# Substitutions in a minibinder against a DUF211 strand edge

An exposed β-strand edge poses a double chemical problem. Its backbone needs hydrogen-bond partners in the right register, while the neighboring side chains, some greasy and some charged, need a surface that fits them. Such an edge, flanked by a helix, formed the site on this DUF211 domain-containing protein from Thermofilaceae.

Target sequence: MSARITRLLIDALKPRDVSVVEIARTLINLDSVARVEINVAEVDVKTETLKISLEGSHLDIREIEAALEKYATVIRSIDFVAAEK

Starting 92-residue minibinder: MEELYNKLYSLREDDFSDEIIELVFELVELVFEYNGIDLDGEVEVIELAAFEDGDVIRVDYFFRYRDYYYLLIIFPDNNVVAVSLRRFRRDQ

In silico complex, binder last:
């Protein structure tokens, strides 16, 4: 990916027993990530839907995906992405 | 999907830079990957609109896949591209 992604809004599904705060801490510690905001949109018996907003200058979706997978959290969709060259 | 690619390729004929065209394809493919849109699947390309507001040129593409609308936004003078998902549900 040669695009410089600067903003992402991701819909993700996490297990109910995984901490949103721990996910946010893991994401903000990625070198590419300057800001993280996570909103819990839907809560179900076993899972929660997260709206994860990320800002940076060189966001790497695969790096973010890998970090989320450590918490059994999967990306369901990209709701917004902005990039520049 | 062929129709969408043909419309995006036509941007080269309107003097958009190769960098902008590459960025558009990269973001569309990225969004298709994570949103479950198959390149060979059924995508309805609905509208293409070009718009100037003062010194700013903006080009919008709307396409639909199943119950969702996607908006591709291009600011060619600023080398910025964005893709936004807009949800539409028939039961609403």
């Amino acid at each position: 990916m040669s695009a410089r992604i600067t903003r992402l809004l991701i819909d993700a599904l996490k297990p109910r027993d995984v901490s949103v705060v721990e996910i946010a801490r893991t994401l903000i510690n990625l070198d590419s990530v300057a800001r993280v905001e996570i909103n819990v949109a839907e809560v179900d018996v076993k899972t929660e839907t997260l709206k994860i907003s990320l800002e940076g200058s060189h966001l790497d979706i695969r790096e973010i995906e890998a970090a989320l997978e450590k918490y059994a959290t999967v990306i369901r969709s990209i709701d917004f992405v902005a990039a520049e060259k | 999907m062929e129709e969408l690619y043909n419309k995006l390729y036509s941007l080269r004929e309107d003097d958009f830079s190769d960098e902008i065209i590459e960025l558009v394809f990269e973001l569309v493919e990225l969004v298709f990957e994570y949103n479950g849109i198959d390149l060979d699947g059924e995508v309805e390309v609905i509208e293409l609109a070009a718009f100037e507001d003062g010194d700013v040129i903006r080009v919008d593409y709307f396409f639909r896949y199943r119950d969702y609308y996607y908006l591709l936004i291009i600011f060619p003078d600023n080398n910025v591209v964005a893709v936004s998902l807009r949800r539409f549900r028939r039961d609403q």

None of these binders was made or assayed, so every structure and binding effect here is a prediction.

In the starting model, the binder's fourth strand paired with the strand carrying target D79 to A83, and its second helix lay alongside, reaching from target K85 to target I61 and E65. A script chose the substitutions, applying each set to the baseline, the best design up to that point. Residues belong to the binder unless labeled as the target's.

## Step 1: E26S+Y34E+A82F+V83L

In the helix, E26 hydrogen-bonded to target S2 and A3, and Y34 rested on target I61, I75 and I78 while hydrogen-bonding to target E65. In the strand, A82 faced target F80 and A82, and V83 paired with target V81.

The result was a large predicted loss, with no reliable binding arrangement. One plausible cause was that glutamate at 34 brought negative charge toward target E65 and left the isoleucines uncovered.

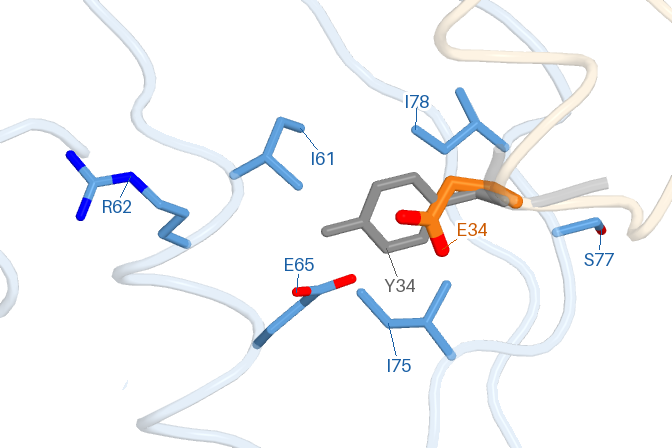
Y34E near target I61, E65, I75 and I78, with the old side chain in gray, the new one in orange and target residues in blue. In every panel, a dashed line is a polar contact in that particular model; the discussion ignores those that don't recur across predictions.

## Step 2: L23M+E26I+V31I+Y68F

L23 lay against target A3 and A83 to K85, and E26 bonded to target S2 and A3. V31 grazed target I78 and V81, while Y68 had no lasting target contact.

This variant came out ahead in the prediction and became the baseline. M23 additionally reached target M1, and I31 settled against target I78 and V81. I26 gave up the hydrogen bonds, and F68 stayed clear of the target. Fuller hydrophobic packing may have outweighed the lost polar contacts, though no substitution was tried alone.

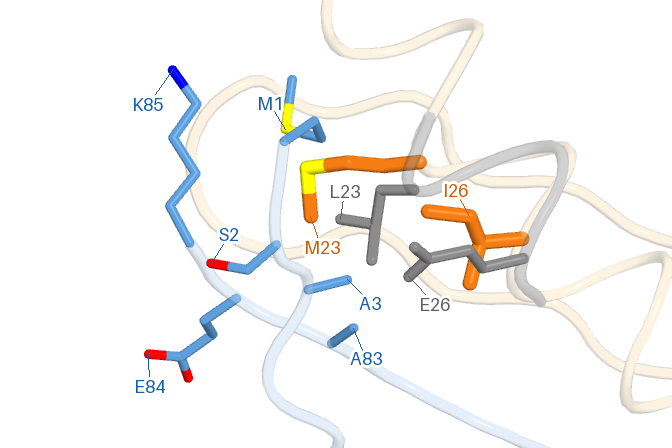
L23M and E26I beside target M1, S2, A3 and A83 to K85.

## Step 3: E22Y+N35Q+L85M

E22 touched target M1. N35 sat against target S77 and hydrogen-bonded to the backbone of target I78, and L85 paired with target D79.

Predicted affinity fell sharply. Y22 lost its contact and Q35 only brushed target R76 and S77, while M85 kept the pairing. Glutamine's extra methylene may have carried the amide past its backbone partner.

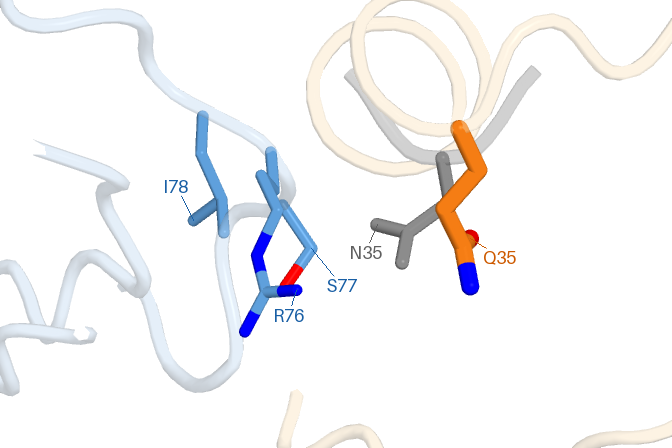
N35Q next to target R76, S77 and I78.

## Step 4: E52F+Y69E+V80T+R87K

Of these residues, only V80 steadily touched the target, leaning on target E84 from a loop.

The variant finished far behind in the prediction and could not be placed reliably. The contacts did not explain so large a change, which may have arisen within the binder's own fold.

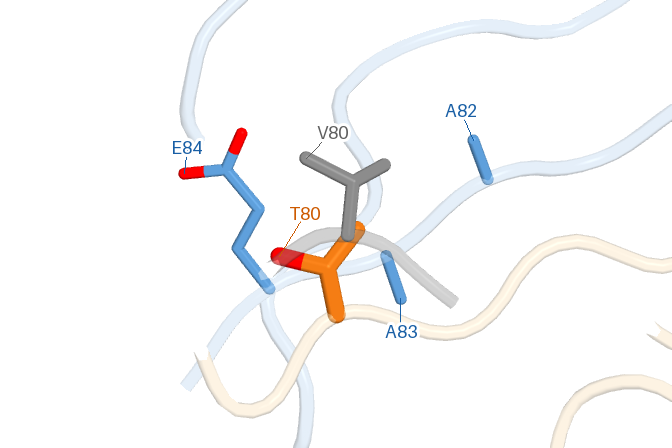
V80T near target A82, A83 and E84.

## Step 5: M23Y+V81W+S84H

M23 lay among target M1, A3 and A83 to K85. V81 paired with the backbone of target A83, and S84 touched target F80.

A large predicted loss followed, and the complex had no dependable geometry. Three bulky rings introduced together may have crowded the helix and the paired strands.

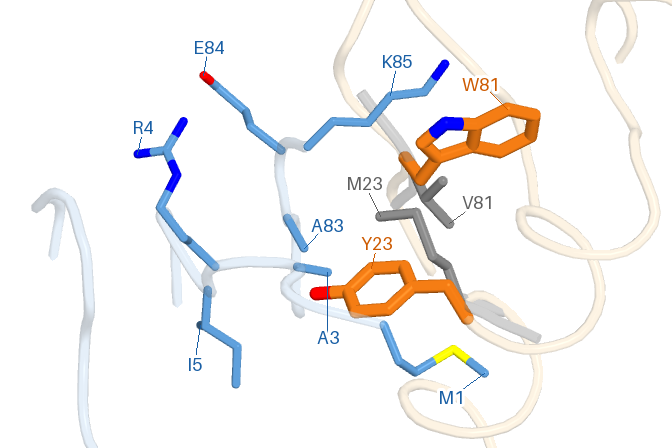
M23Y and V81W near target M1, A3, I5 and A83 to K85.

## Step 6: E22Q+A50K+Y69E+V80S

E22 contacted target M1 and V80 contacted target E84. A50 and Y69 lay outside the interface.

Predicted affinity dropped steeply. Q22 kept its contact, S80 only skimmed target A83 and E84, and N79 even regained a backbone bond to target K85. These shifts hardly accounted for the drop. Y69E, shared with step 4, was a suspect, but both steps also made position 80 polar.

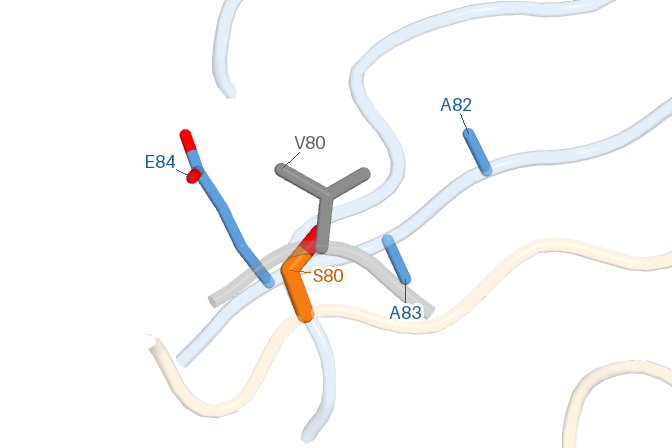
V80S beside target A82, A83 and E84.

## Step 7: L30K+I31Y+A82F+S84K

L30 and I31 covered target I78, with I31 also meeting target V81. A82 and S84 both touched target F80.

The prediction put this variant far behind, without a trustworthy docking. Charged lysines and large rings probably fitted poorly on this close-packed hydrophobic surface.

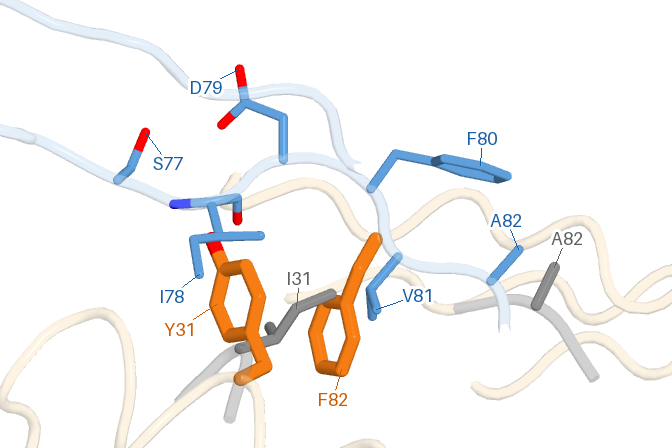
A82F and I31Y near target S77 to A82, with the variant laid onto the earlier design's pose.

## Step 8: E19V+E22T+A82W

E19 formed a salt bridge with target K85 and, like E22, touched target M1. A82 faced target F80 and A82.

Together these gave a large predicted loss. V19 retained only target M1, T22 had no steady partner, and W82 kept alanine's neighbors. The missing charge pair could have contributed, as could the indole's bulk.

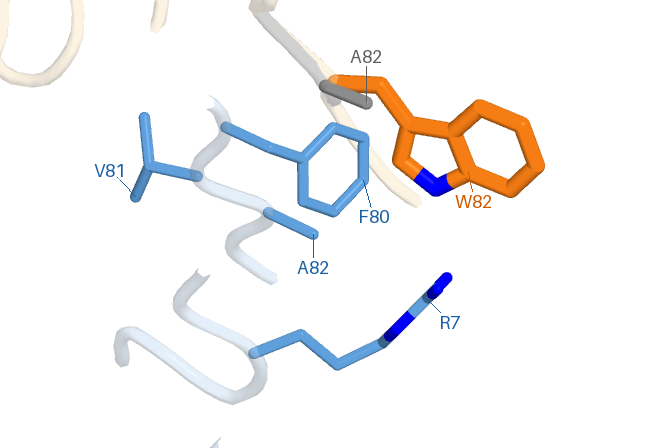
A82W near target R7, F80, V81 and A82.

## Step 9: E22M+V81S+A82L

E22 lay against target M1, V81 paired with target A83, and A82 met target F80 and A82.

Predicted affinity fell a long way. M22 made only glancing contact, S81 lost the backbone pairing, and L82 held only target F80. Serine favors β-structure less than valine does, so the strand may have loosened, perhaps with leucine also pushing it away.

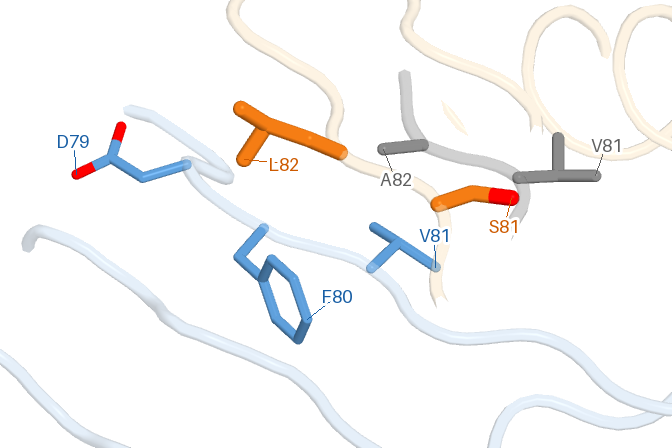
A82L and V81S near target D79, F80 and V81, with the old binder laid onto the new pose.

## Step 10: E22Q+I31V+Y34H+N35H

E22 touched target M1, and I31 touched target I78 and V81. Y34 spanned target I61, I75, S77 and I78 and bonded to target E65, while N35 bonded to the backbone of target I78.

The variant came out behind in the prediction. H34 still hydrogen-bonded to target E65 but no longer reached target I61 or I75. H35 bonded to target D79 instead, V31 lost target V81, and Q22 drifted from target M1. Polar bonds apparently could not make up for thinner hydrophobic cover.

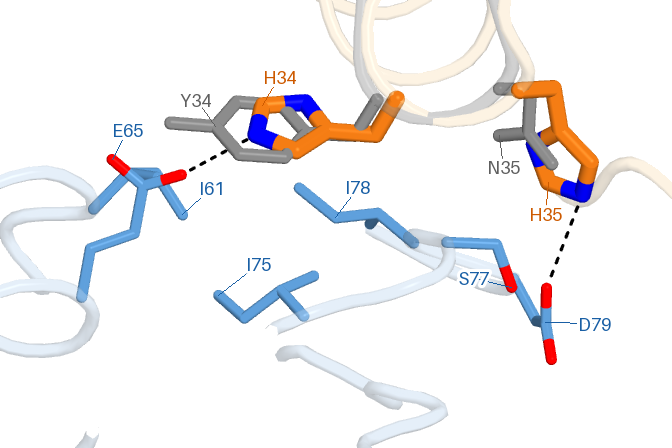
Y34H and N35H among target I61, E65, I75 and S77 to D79.

## Step 11: E19G+M23G+Y34W

E19 and M23 both contacted target M1 and K85, with E19 supplying the salt bridge. Y34 lay on the target's isoleucines and bonded to target E65.

This was a predicted loss. Neither glycine held the target. W34 reached target I5, L8, I61, I78 and V81 but made no hydrogen bond. Glycines tend to weaken a helix as well as removing contacts, so they may have masked tryptophan's own effect.

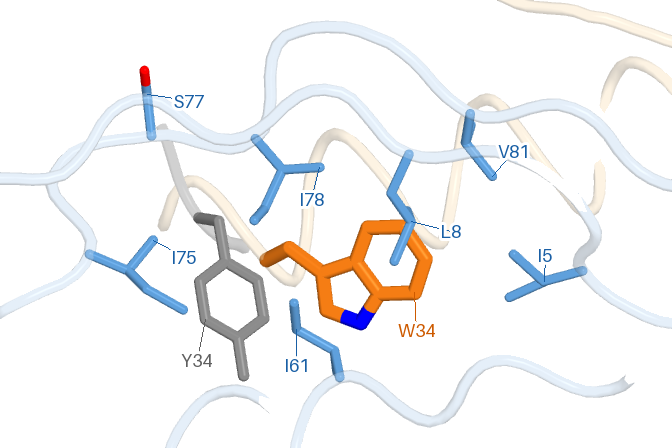
Y34W among target I5, L8, I61, I75, I78 and V81.

## Step 12: I26D+D40K+L85I

I26 grazed target A3, D40 had no steady target contact, and L85 paired with the backbone of target D79.

Predicted affinity rose, and this variant became the baseline. I85 kept the pairing and also pressed against target D79, while D26 and K40 made no lasting contact. E19 slipped off target M1, and I31 off target I78. β-branched isoleucine may have steadied the strand, and aspartate may have suited an exposed position, but their shares could not be separated.

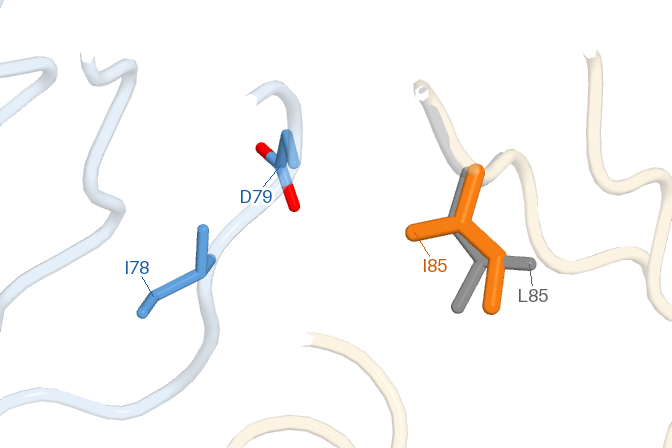
L85I beside target I78 and D79.

## Step 13: E22A+Y34M+N79M

E22 now had no steady partner, and N79 brushed target A83 and E84. Y34 covered its hydrophobic patch and hydrogen-bonded to target R62 and E65.

The predicted loss was large. M34 kept only target I75 and I78, and L30 came away from target I78, while contacts at 22 and 79 were unchanged. Methionine, lacking both ring and hydroxyl, was the likeliest cause.

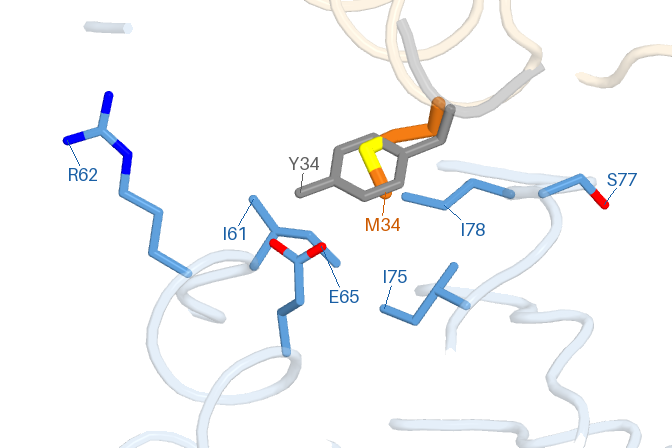
Y34M near target I61, R62, E65, I75 and I78.

## Step 14: M23Y+A82M+V83I

M23 touched target A3 and A83 to K85, A82 faced target F80 and A82, and V83 paired with target V81.

Predicted affinity fell. Y23 picked up target M1 but lost target A83 and E84, whereas M82 and I83 kept their predecessors' partners. The rigid ring may have followed the target strand less well than a flexible chain, and added bulk at 82 may also have cost something.

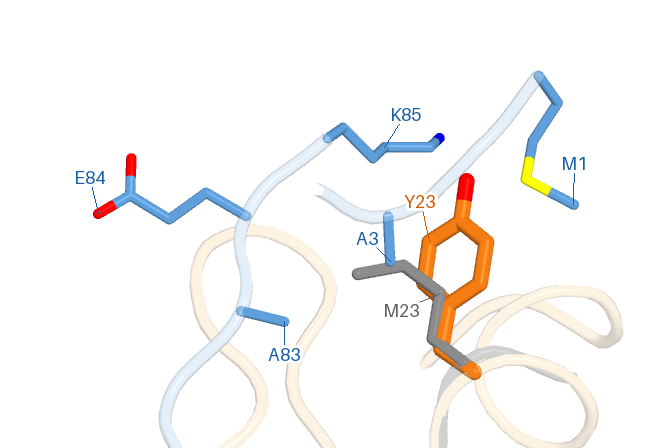
M23Y near target M1, A3 and A83 to K85.

## Step 15: E22Q+L30N+E33Y

E22 was free of the target, L30 rested on target I78, and E33 formed a salt bridge with target R62.

In the prediction, the variant trailed by a wide margin. N30 touched target I61 instead, and neither Q22 nor Y33 had a steady partner. A polar amide in the hydrophobic patch probably hurt, possibly along with the broken salt bridge.

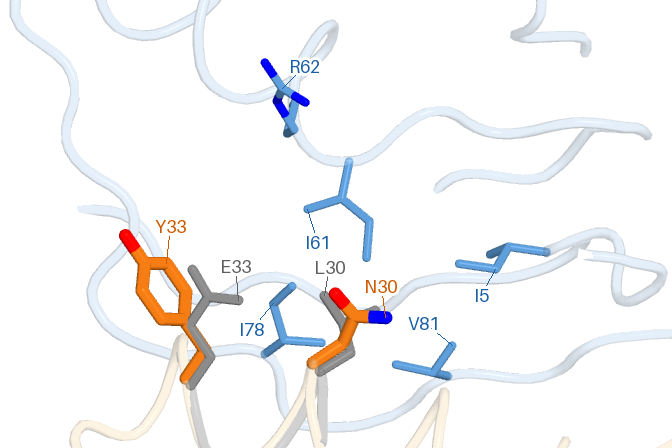
L30N and E33Y near target I5, I61, R62, I78 and V81.

## Step 16: E19D+E33Q+V80F

E19 and E33 formed salt bridges with target K85 and R62, respectively, and V80 touched target E84.

Predicted affinity was essentially unchanged, and the baseline stood. D19 kept its bridge, Q33 lost contact, and F80 moved to target A82. N78 and N79 gained backbone hydrogen bonds with target K85. Either the bridge to target R62 mattered little or the new contacts offset its loss.

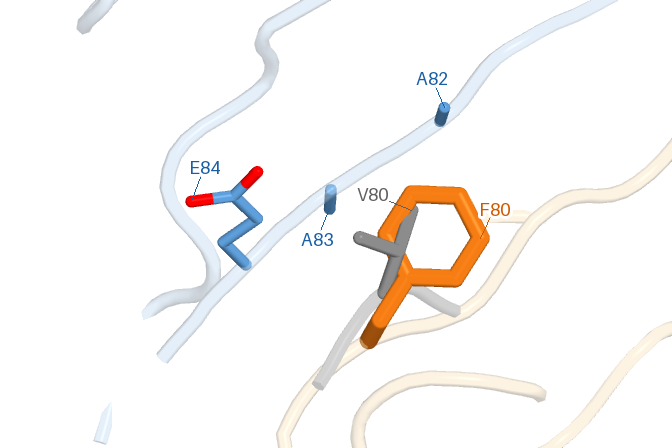
V80F beside target A82, A83 and E84.

## Step 17: S17R+E19K+L27A+A82L

S17 grazed target K85, E19 formed a salt bridge with it, and L27 lay along target V81 to A83. A82 faced target F80 and A82.

The prediction showed a loss. R17 had no steady contact, K19 touched target K85 without a bridge, and A27 reached only target V81. L82 kept alanine's partners. Repulsion between the lysines and a gap left by L27 were both plausible causes.

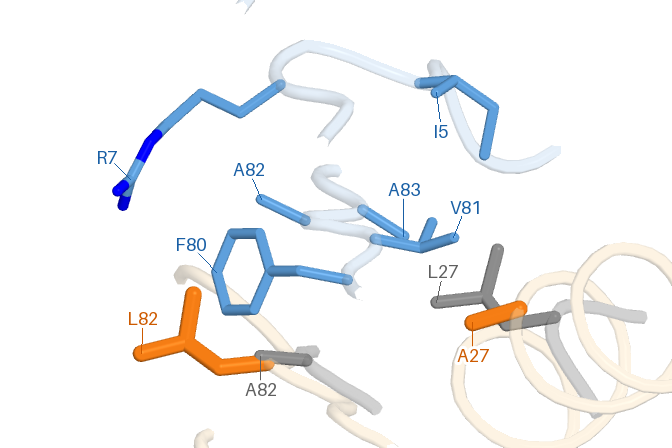
A82L and L27A near target I5, R7 and F80 to A83.

## Step 18: L27V+Y34S+V80P

L27 covered target V81 to A83, and V80 touched target E84. Y34 joined the target's isoleucine patch to target R62 and E65.

A large predicted loss resulted, with no credible bound arrangement. Shortening two helix side chains probably removed much of the packing, and proline may have distorted the entry to the strand.

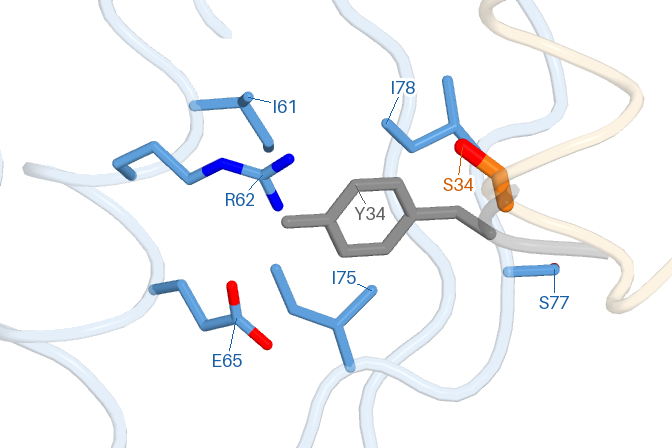
Y34S near target I61, R62, E65, I75 and I78, with the variant laid onto the earlier design's pose.

## The final design

The best design was the baseline from step 12, carrying L23M+E26D+V31I+D40K+Y68F+L85I. It came out far ahead of the start in the prediction, with a confidently modelled interface.

Final sequence: MEELYNKLYSLREDDFSDEIIEMVFDLVELIFEYNGIDLKGEVEVIELAAFEDGDVIRVDYFFRYRDFYYLLIIFPDNNVVAVSIRRFRRDQ

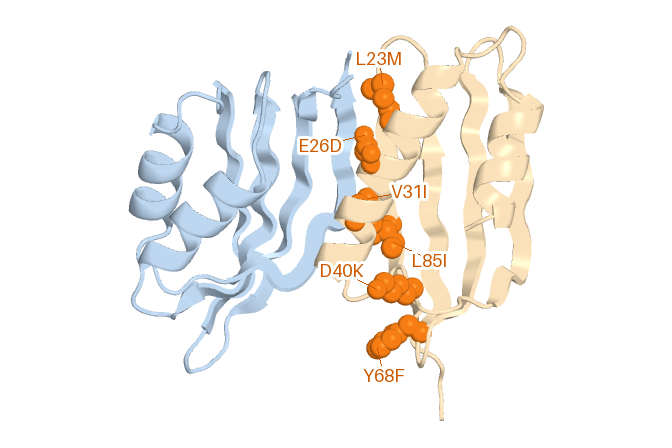
The final complex, with the target in pale blue, the binder in pale orange and side chains that differ from the start as orange spheres.

## What this target wants

Because substitutions always came in groups, preferences at single positions remained inferences. The predictions favored a strand pairing through binder positions 81, 83 and 85 with target A83, V81 and D79, using β-branched valine or isoleucine. They favored a small residue at 82, opposite target F80, since every variant that enlarged it fell behind.

Along the helix, the predictions favored aliphatic side chains at M23, L27, L30 and I31, covering target A3, I78 and V81 to K85. Tyrosine suited position 34, combining a ring for target I61, I75 and I78 with hydrogen bonds to target R62 and E65, and no variant replacing it kept pace. N35 supplied a short amide for the backbone of target I78. At the rim, an acid at 19, either glutamate or aspartate, complemented target K85, whereas the salt bridge from E33 appeared replaceable.

The predictions argued against polar or charged residues at 30, shortened side chains at 23 and 27, and crowding or weakening the paired strand.